The binder covered a patch of β-strands and adjoining loops on a thioesterase domain-containing protein from Campylobacterales. This surface was rich in lysines, with two glutamates and several small polar and aliphatic residues among them.

Target sequence: MQNYQVRIYFEDTDCGQIVYHTNYIKYCERARSELFFSQGLKPFLGDSGFVLKSLKADFCSSARLGDLLEVRSELKEMKNASVIMQQDIYRIYNALENRQCDELVFKGEITLAFVDVKNGKIAKIPQQMREVLV

Starting minibinder, 93 residues: SERDRRAKARAKAILRAVLAEFGVELEEDEDDDPDDVWSEYDAEIDGIPWLIAIGHGRVSFVPQPADPADADDPDAVALTRELDARFRRRSNA

Modelled complex:
């Protein structure tokens, strides 16, 4: 399966220059969701889903209008109700220089907990969803 | 951070004390990294399996009966409330 890719448009940038930092977190979430959608599954079950609990982020370089980015996701640890993922974002097309590349933009270590939103309590990750993330 | 590690260690110590009141010992996982934001434990309390999690200095107790409908059993609900109350009392001490 192909990694999630995103083109940078005006709406992704601050003042038309570079991507606003919080958008990298959004791209990471989309990449995680696409792991499920691409298999015909959903990234939630009933009223339960993954909630971001912690992020350790490094903003390694800046993405710009027109760049193409690729989110590369790796499972680091799977527990009964939580996961730790490494999600790194690379620029694979540099629009300013009109060239293909493989340049690191963002590094993120992301901790997610599986939570029942009706009562706010953790829930065990269903086996089918576990199999998607491994 | 150092603060997160201390908060987790304190919550874990309180959890051990609460479980000890039920004759239950917290099973240490060799992979339980003190730098992890979340830790999870399995325990059996009064014949019921439990999923227990610590995160951001908070503890969650969730019963895990073989039949999910049994999580609504009055005894399971009462024990959940009791575990929560005991943890809170020790946290405020």
């Amino acid at each position: 399966m192909q990694n999630y890719q995103v083109r940078i448009y005006f709406e992704d940038t601050d003042c038309g220059q570079i991507v606003y930092h919080t958008n990298y977190i959004k791209y990471c979430e989309r990449a995680r969701s696409e792991l499920f959608f691409s298999q015909g599954l959903k990234p939630f079950l009933g009223d339960s889903g993954f909630v971001l609990k912690s992020l350790k982020a490094d903003f390694c370089s800046s993405a710009r209008l027109g760049d193409l980015l690729e989110v590369r996701s790796e499972l680091k640890e799977m527990k009964n109700a939580s996961v730790i993922m490494q999600q790194d974002i690379y620029r694979i097309y540099n629009a300013l220089e009109n060239r293909q590349c493989d340049e690191l933009v963002f590094k993120g270590e992301i901790t997610l907990a599986f939570v029942d939103v009706k009562n706010g309590k953790i829930a065990k990750i269903p086996q089918q969803m576990r199999e998607v993330l491994v | 951070s150092e603060r997160d590690r201390r908060a987790k260690a304190r919550a874990k110590a309180i959890l051990r004390a609460v479980l000890a009141e039920f004759g239950v010992e917290l099973e240490e996982d060799e992979d339980d990294d003190p730098d992890d934001v979340w830790s999870e434990y399995d325990a059996e309390i009064d014949g019921i399996p439990w999923l227990i999690a610590i995160g951001h200095g908070r503890v969650s107790f969730v019963p895990q009966p073989a039949d999910p409908a049994d999580a609504d059993d009055p005894d399971a609900v009462a024990l959940t409330r009791e575990l929560d109350a005991r943890f809170r009392r020790r946290s405020n001490a």

All structures and binding changes described here were predicted by computation, not observed in experiments. Each variant was built on and compared with the baseline, the best design up to that point. The first baseline was the starting design, which could not be placed on the target with confidence.

## Variant 1: S60Q

Binder Ser60, on the third strand, had no assignable contacts because the starting pose was uncertain. Scoring S60Q suggested better predicted binding. Gln60 lay against target Lys121 and hydrogen-bonded to the backbone of target Ile122. The longer side chain probably let its amide reach a backbone that serine could not. S60Q was carried forward.

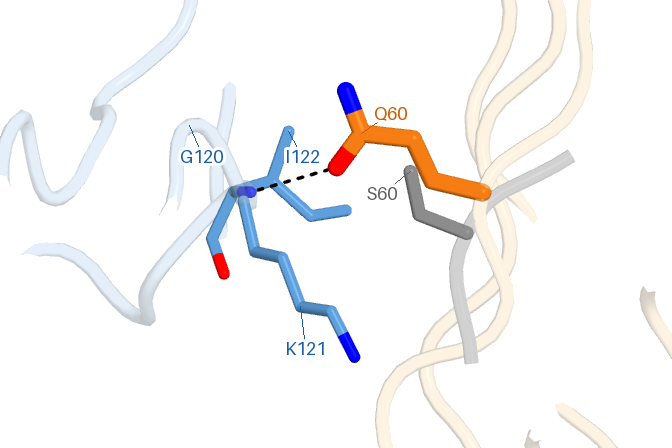
S60Q, with the old side chain in gray, the new one in orange, and target Gly120, Lys121 and Ile122 in blue. Here and below, any dashes link polar atoms that lie close in one sampled model; a bond that most other predictions lack is treated as absent in the text.

## Variant 2: L51F

Binder Leu51, on the second strand, rested against target Ile122. The complex bearing L51F was predicted to be looser than the baseline complex. No reliable pose emerged, perhaps because a rigid aromatic ring could not fit where the smaller leucine had. Leu51 stayed.

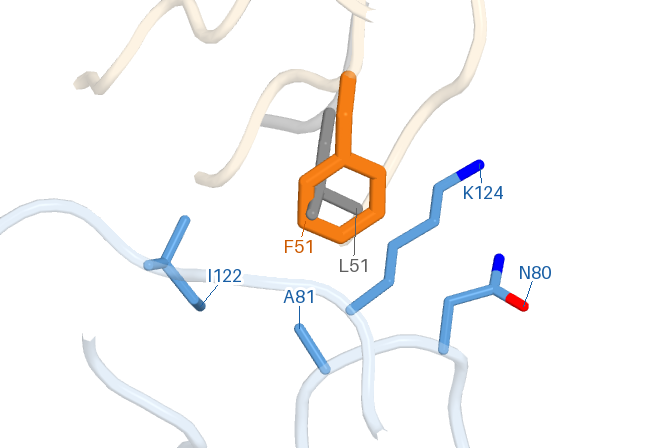
L51F near target Asn80, Ala81, Ile122 and Lys124.

## Variant 3: D36W

Binder Asp36 sat in a loop, close to the like charges of target Glu77 and Glu109. D36W was worth a look because it left predicted binding about the same. Trp36 packed against target Glu77 and Ile84 and hydrogen-bonded to Glu109, while binder Asp29 gained a salt bridge to target Lys79. These apparently favorable contacts did not explain the flat result, and the mutation was not kept.

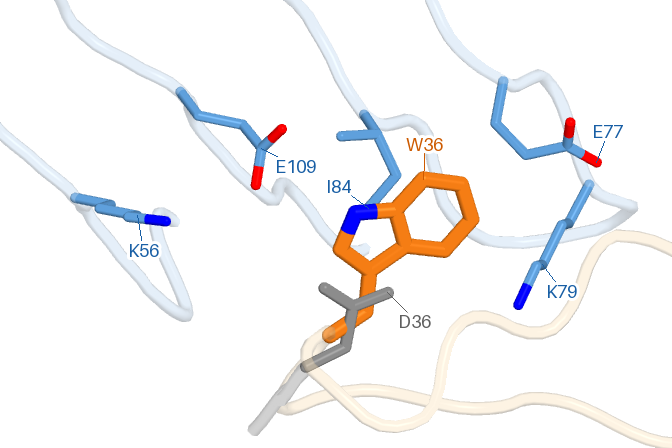
D36W among target Lys56, Glu77, Lys79, Ile84 and Glu109.

## Variant 4: Q60Y

Binder Gln60 touched target Lys121 and hydrogen-bonded to the Ile122 backbone. Scoring Q60Y suggested poorer predicted binding. The binder's placement became uncertain, plausibly because the bulky ring could not reproduce the amide's hydrogen-bonding geometry. Gln60 was retained.

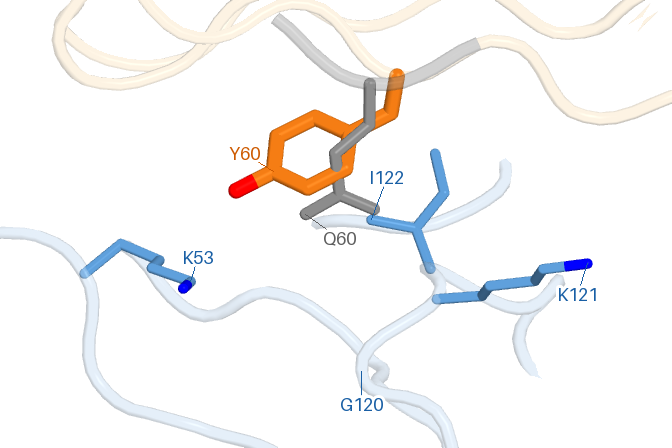
Q60Y with target Lys53, Gly120, Lys121 and Ile122.

## Variant 5: E40Q and D42L

On the binder's first strand, Glu40 lay against target Lys79, Asn80 and Ala81, hydrogen-bonding to the backbone of Asn80, Ala81 and Ser82 and to the Ser82 side chain. Binder Asp42 hydrogen-bonded to target Asn80. With E40Q and D42L, the modelled complex was likely looser than the baseline's. It had no dependable pose. Glutamine would replace one hydrogen-bond acceptor with a donor, and leucine's side chain cannot hydrogen-bond, so either could have been responsible. Both were dropped.

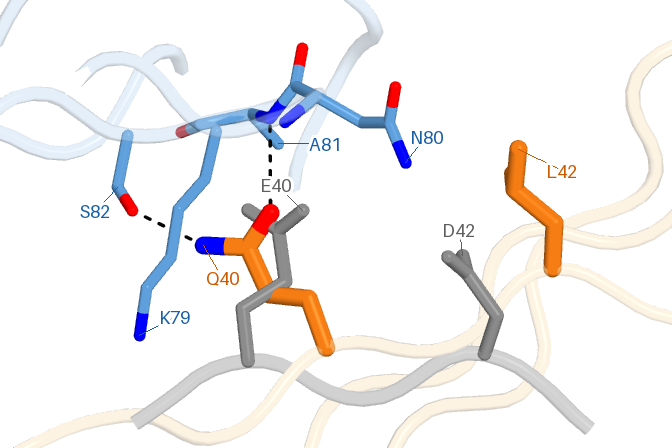
E40Q and D42L beside target Lys79, Asn80, Ala81 and Ser82.

## Variant 6: H56D

Binder His56, in a loop, hydrogen-bonded to the backbone of target Lys53. H56D was of interest because it hardly moved predicted binding. Asp56 packed against Lys53 and formed a salt bridge with it. Binder Asp36 also paired with target Lys79, and binder Arg58 hydrogen-bonded to the target Gly120 backbone. The cost of stripping water from these charges may have offset the gains. The baseline stood.

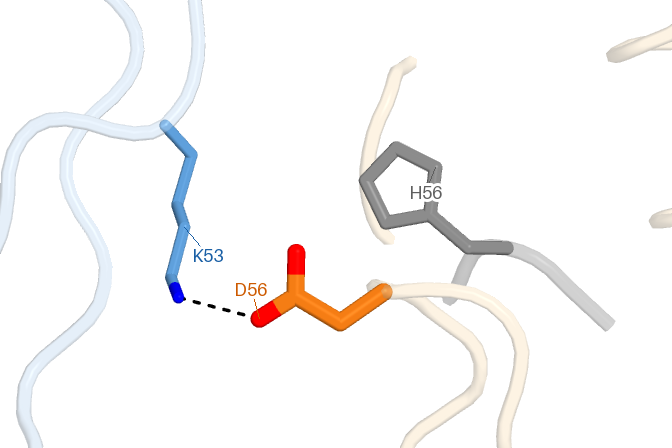
H56D beside target Lys53, with the old binder superimposed on the new pose.

## Variant 7: Q60F

This mutation put phenylalanine in place of binder Gln60, which contacted target Lys121 and the Ile122 backbone. Scoring Q60F pointed to weaker predicted binding. As with tyrosine, the pose was unresolved, suggesting that aromatic bulk could not substitute for the hydrogen bond. Gln60 stayed.

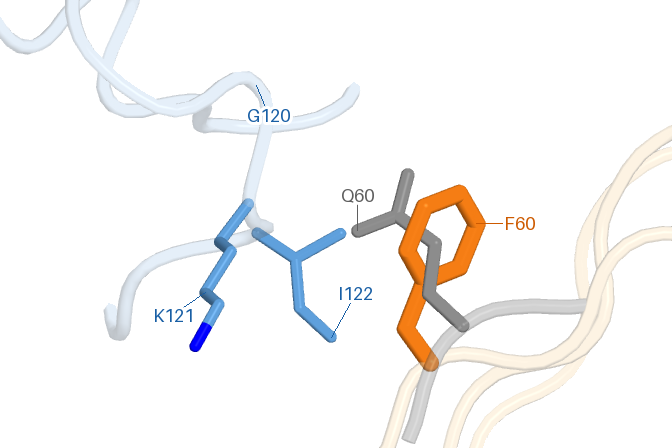
Q60F near target Gly120, Lys121 and Ile122.

## Variant 8: S39A

Binder Ser39, on the first strand, had no persistent contact with the target. The complex bearing S39A was predicted to be tighter than the baseline's. Ala39 had no such contact either, but its neighbor Glu40 gained a backbone hydrogen bond to target Lys79. Binder Asp33 formed a salt bridge with target Lys56, though it also approached the like charge of Glu109, and binder Asp36 was no longer close to target Glu77. The benefit was presumably indirect, through how the strand and preceding loop settled. S39A was carried forward.

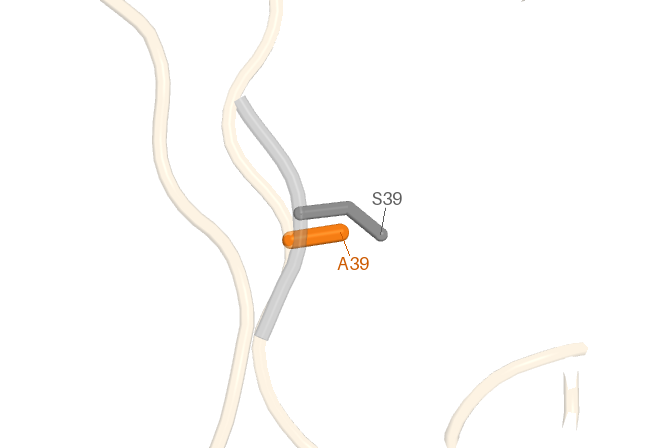
S39A, with no target residue near enough to be drawn.

## Variant 9: Q60T and Q64L

In this baseline, binder Gln60 hydrogen-bonded to the backbone of target Gly120 and Ile122, and binder Gln64, in a loop, leaned on target Lys124. Scoring Q60T with Q64L suggested far poorer predicted binding. The binder could not be placed reliably. Threonine was probably too short to reach the target backbone, but its effect could not be separated from the leucine's. Neither was kept.

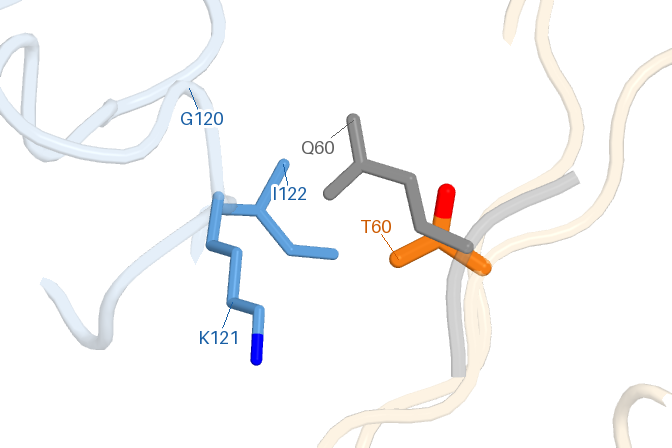
Q60T with target Gly120, Lys121 and Ile122.

## Variant 10: E40I

Binder Glu40 made a web of hydrogen bonds along the target segment from Lys79 to Ser82. With E40I, the computed complex was likely much looser than the baseline's. No trustworthy pose remained. A carboxylate can accept hydrogen bonds from several backbone NH groups in a turn, whereas isoleucine's side chain accepts none, so the mutation probably removed an anchor. Glu40 was retained.

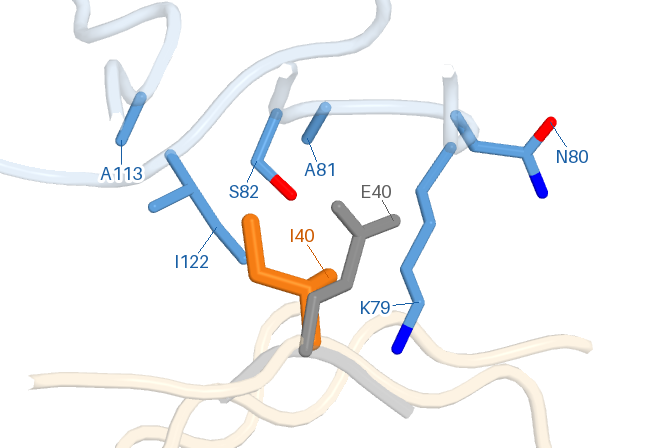
E40I superimposed on the earlier design's pose, with target Lys79 to Ser82, Ala113 and Ile122.

## Variant 11: G55D

Binder Gly55, on the second strand, made no lasting target contact. G55D deserved a look because it improved predicted binding. Asp55 lay against target Lys53 in a salt bridge. Binder Trp38 gained packing and a hydrogen bond with target Ser82, and binder Val62 met target Ile122. Meanwhile, binder Leu51 lost contact with target Ala123, and binder His56 lost its hydrogen bond to the Lys53 backbone.

Since Asp56 had paired with the same lysine without benefit, the gain probably depended on where the charge sat and on the accompanying packing. Replacing a flexible glycine may also have steadied the strand. G55D was carried forward.

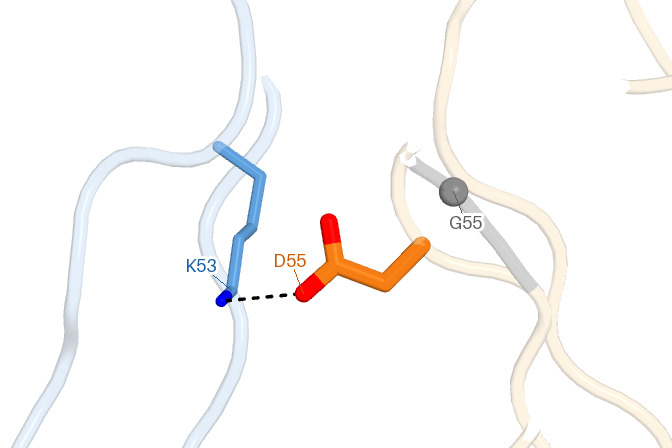
G55D beside target Lys53.

## Variant 12: Q60Y

Tyrosine again replaced binder Gln60, which in this baseline hydrogen-bonded to the backbone of target Gly120 and Ile122. Scoring Q60Y suggested poorer predicted binding. Tyr60 found no consistent partner on the target, supporting the inference that this site favored glutamine's amide. The baseline stood.

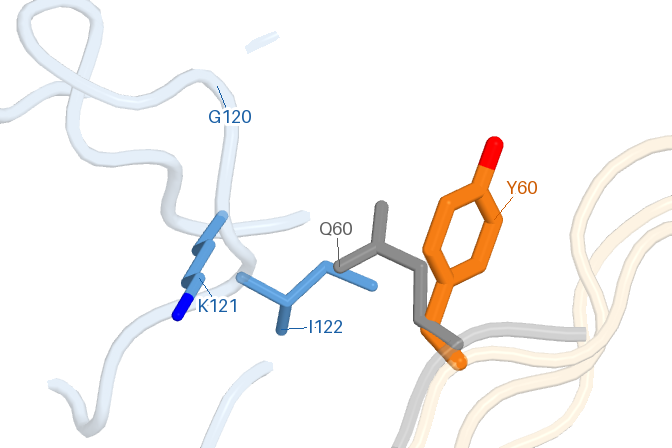
Q60Y near target Gly120, Lys121 and Ile122.

## Variant 13: I52L

Binder Ile52, on the second strand, only grazed target Ile122. The complex bearing I52L was predicted to be about as tight as the baseline's. Leu52 made the same marginal contact, so exchanging similar hydrophobic residues probably changed little that the target could sense. It was not adopted.

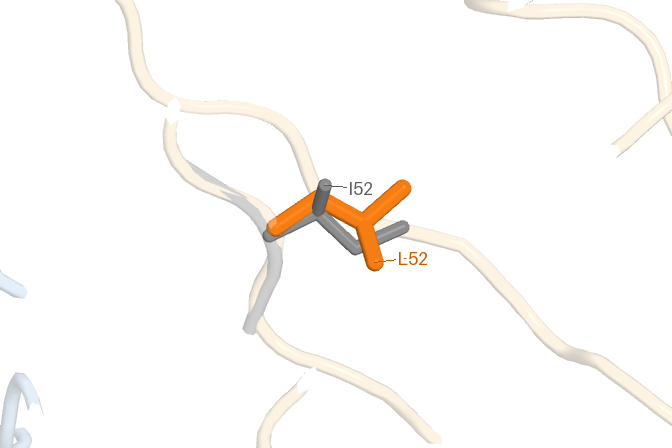
I52L, with no target residue within drawing distance.

## Variant 14: A53M

Binder Ala53, on the second strand, sat directly against target Ile122. A53M was notable because it greatly impaired predicted binding. Met53 still packed against Ile122, so the contacts alone did not explain the loss. The longer side chain may have crowded a space suited to a methyl group. Ala53 stayed.

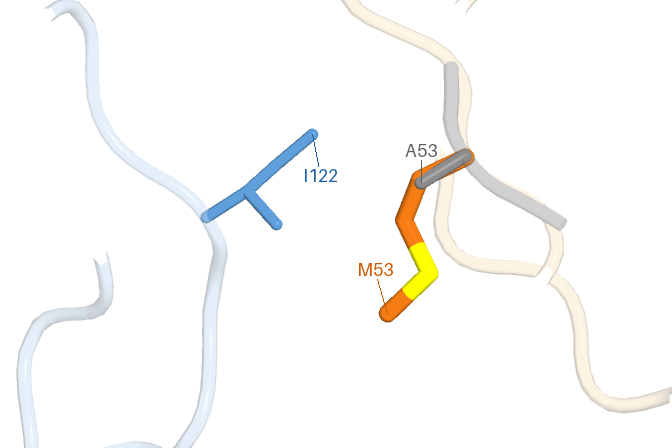
A53M next to target Ile122.

## Variant 15: A53V and H56L

Binder Ala53 contacted target Ile122, while binder His56 by now only brushed target Lys53. Scoring A53V with H56L suggested much weaker predicted binding. Val53 still met Ile122, as did binder Gln60 through new packing, but Leu56 had no regular target contact. Binder Asp36 lost hydrogen bonds to target Ser54 and Thr111, although binder Asp33 escaped the like charge of target Glu109. Crowding at position 53 would agree with A53M, but H56L could also have contributed. Both were dropped.

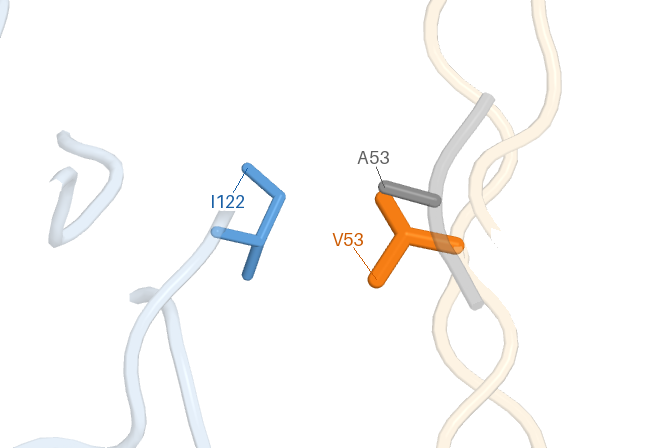
A53V next to target Ile122.

## Variant 16: D36N and V37P

In the loop before the binder's first strand, Asp36 hydrogen-bonded to target Ser54 and Thr111 and packed against the latter. Binder Val37 lightly touched target Lys53 and Ser54. The complex bearing D36N and V37P was predicted to be tighter than the baseline's. Asn36 kept the hydrogen bond to Thr111, and Pro37 rested on Ser54. Proline may have stiffened the loop, or removing a charge may have eased repulsion in this acidic stretch, but neither mutation was tested alone. Both were kept.

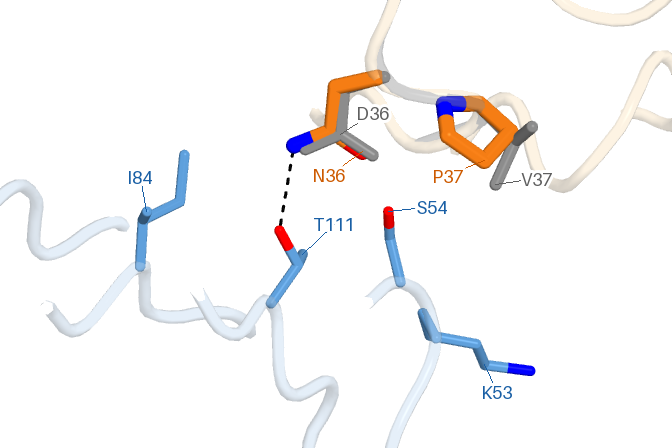
D36N and V37P with target Lys53, Ser54, Ile84 and Thr111.

## The best design

Variant 16 ranked highest, carrying D36N, V37P, S39A, G55D and S60Q. Its predicted binding was far better than the starting design's, and its interface was modelled with confidence.

Final sequence: SERDRRAKARAKAILRAVLAEFGVELEEDEDDDPDNPWAEYDAEIDGIPWLIAIDHGRVQFVPQPADPADADDPDAVALTRELDARFRRRSNA

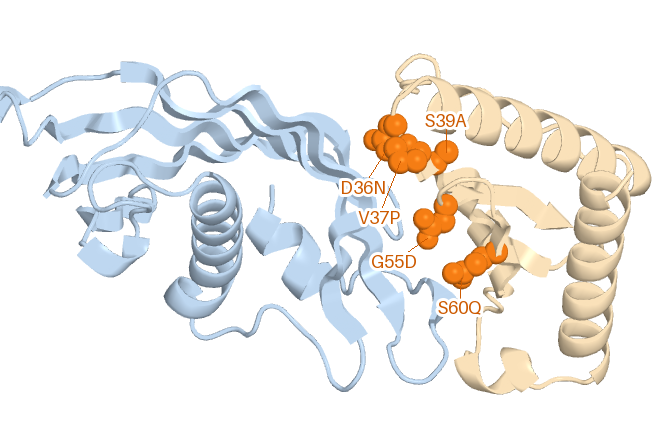
The whole final complex, with the target in pale blue, the binder in pale orange and side chains that differ from the start as orange spheres.

## What the predictions favored

The predictions favored a binder that hydrogen-bonded to the target backbone at two sites: Glu40 to target Asn80 through Ser82, and Gln60 to target Gly120 and Ile122. Around target Ile122 they favored modest aliphatic side chains, with binder Leu51 and a small Ala53, joined in the final model by Val62 and the broadly packed Trp38, neither of which was varied.

An aspartate facing target Lys53 helped at binder position 55 but was neutral at 56. Alanine at 39 and the Asn36–Pro37 pair were also preferred, perhaps for shaping the binder. The changes to avoid were aromatic rings at 51 or 60, isoleucine at 40, added bulk at 53, and the pairs E40Q with D42L and Q60T with Q64L. Well-placed polar groups and a close fit appeared to matter more than extra hydrophobic surface.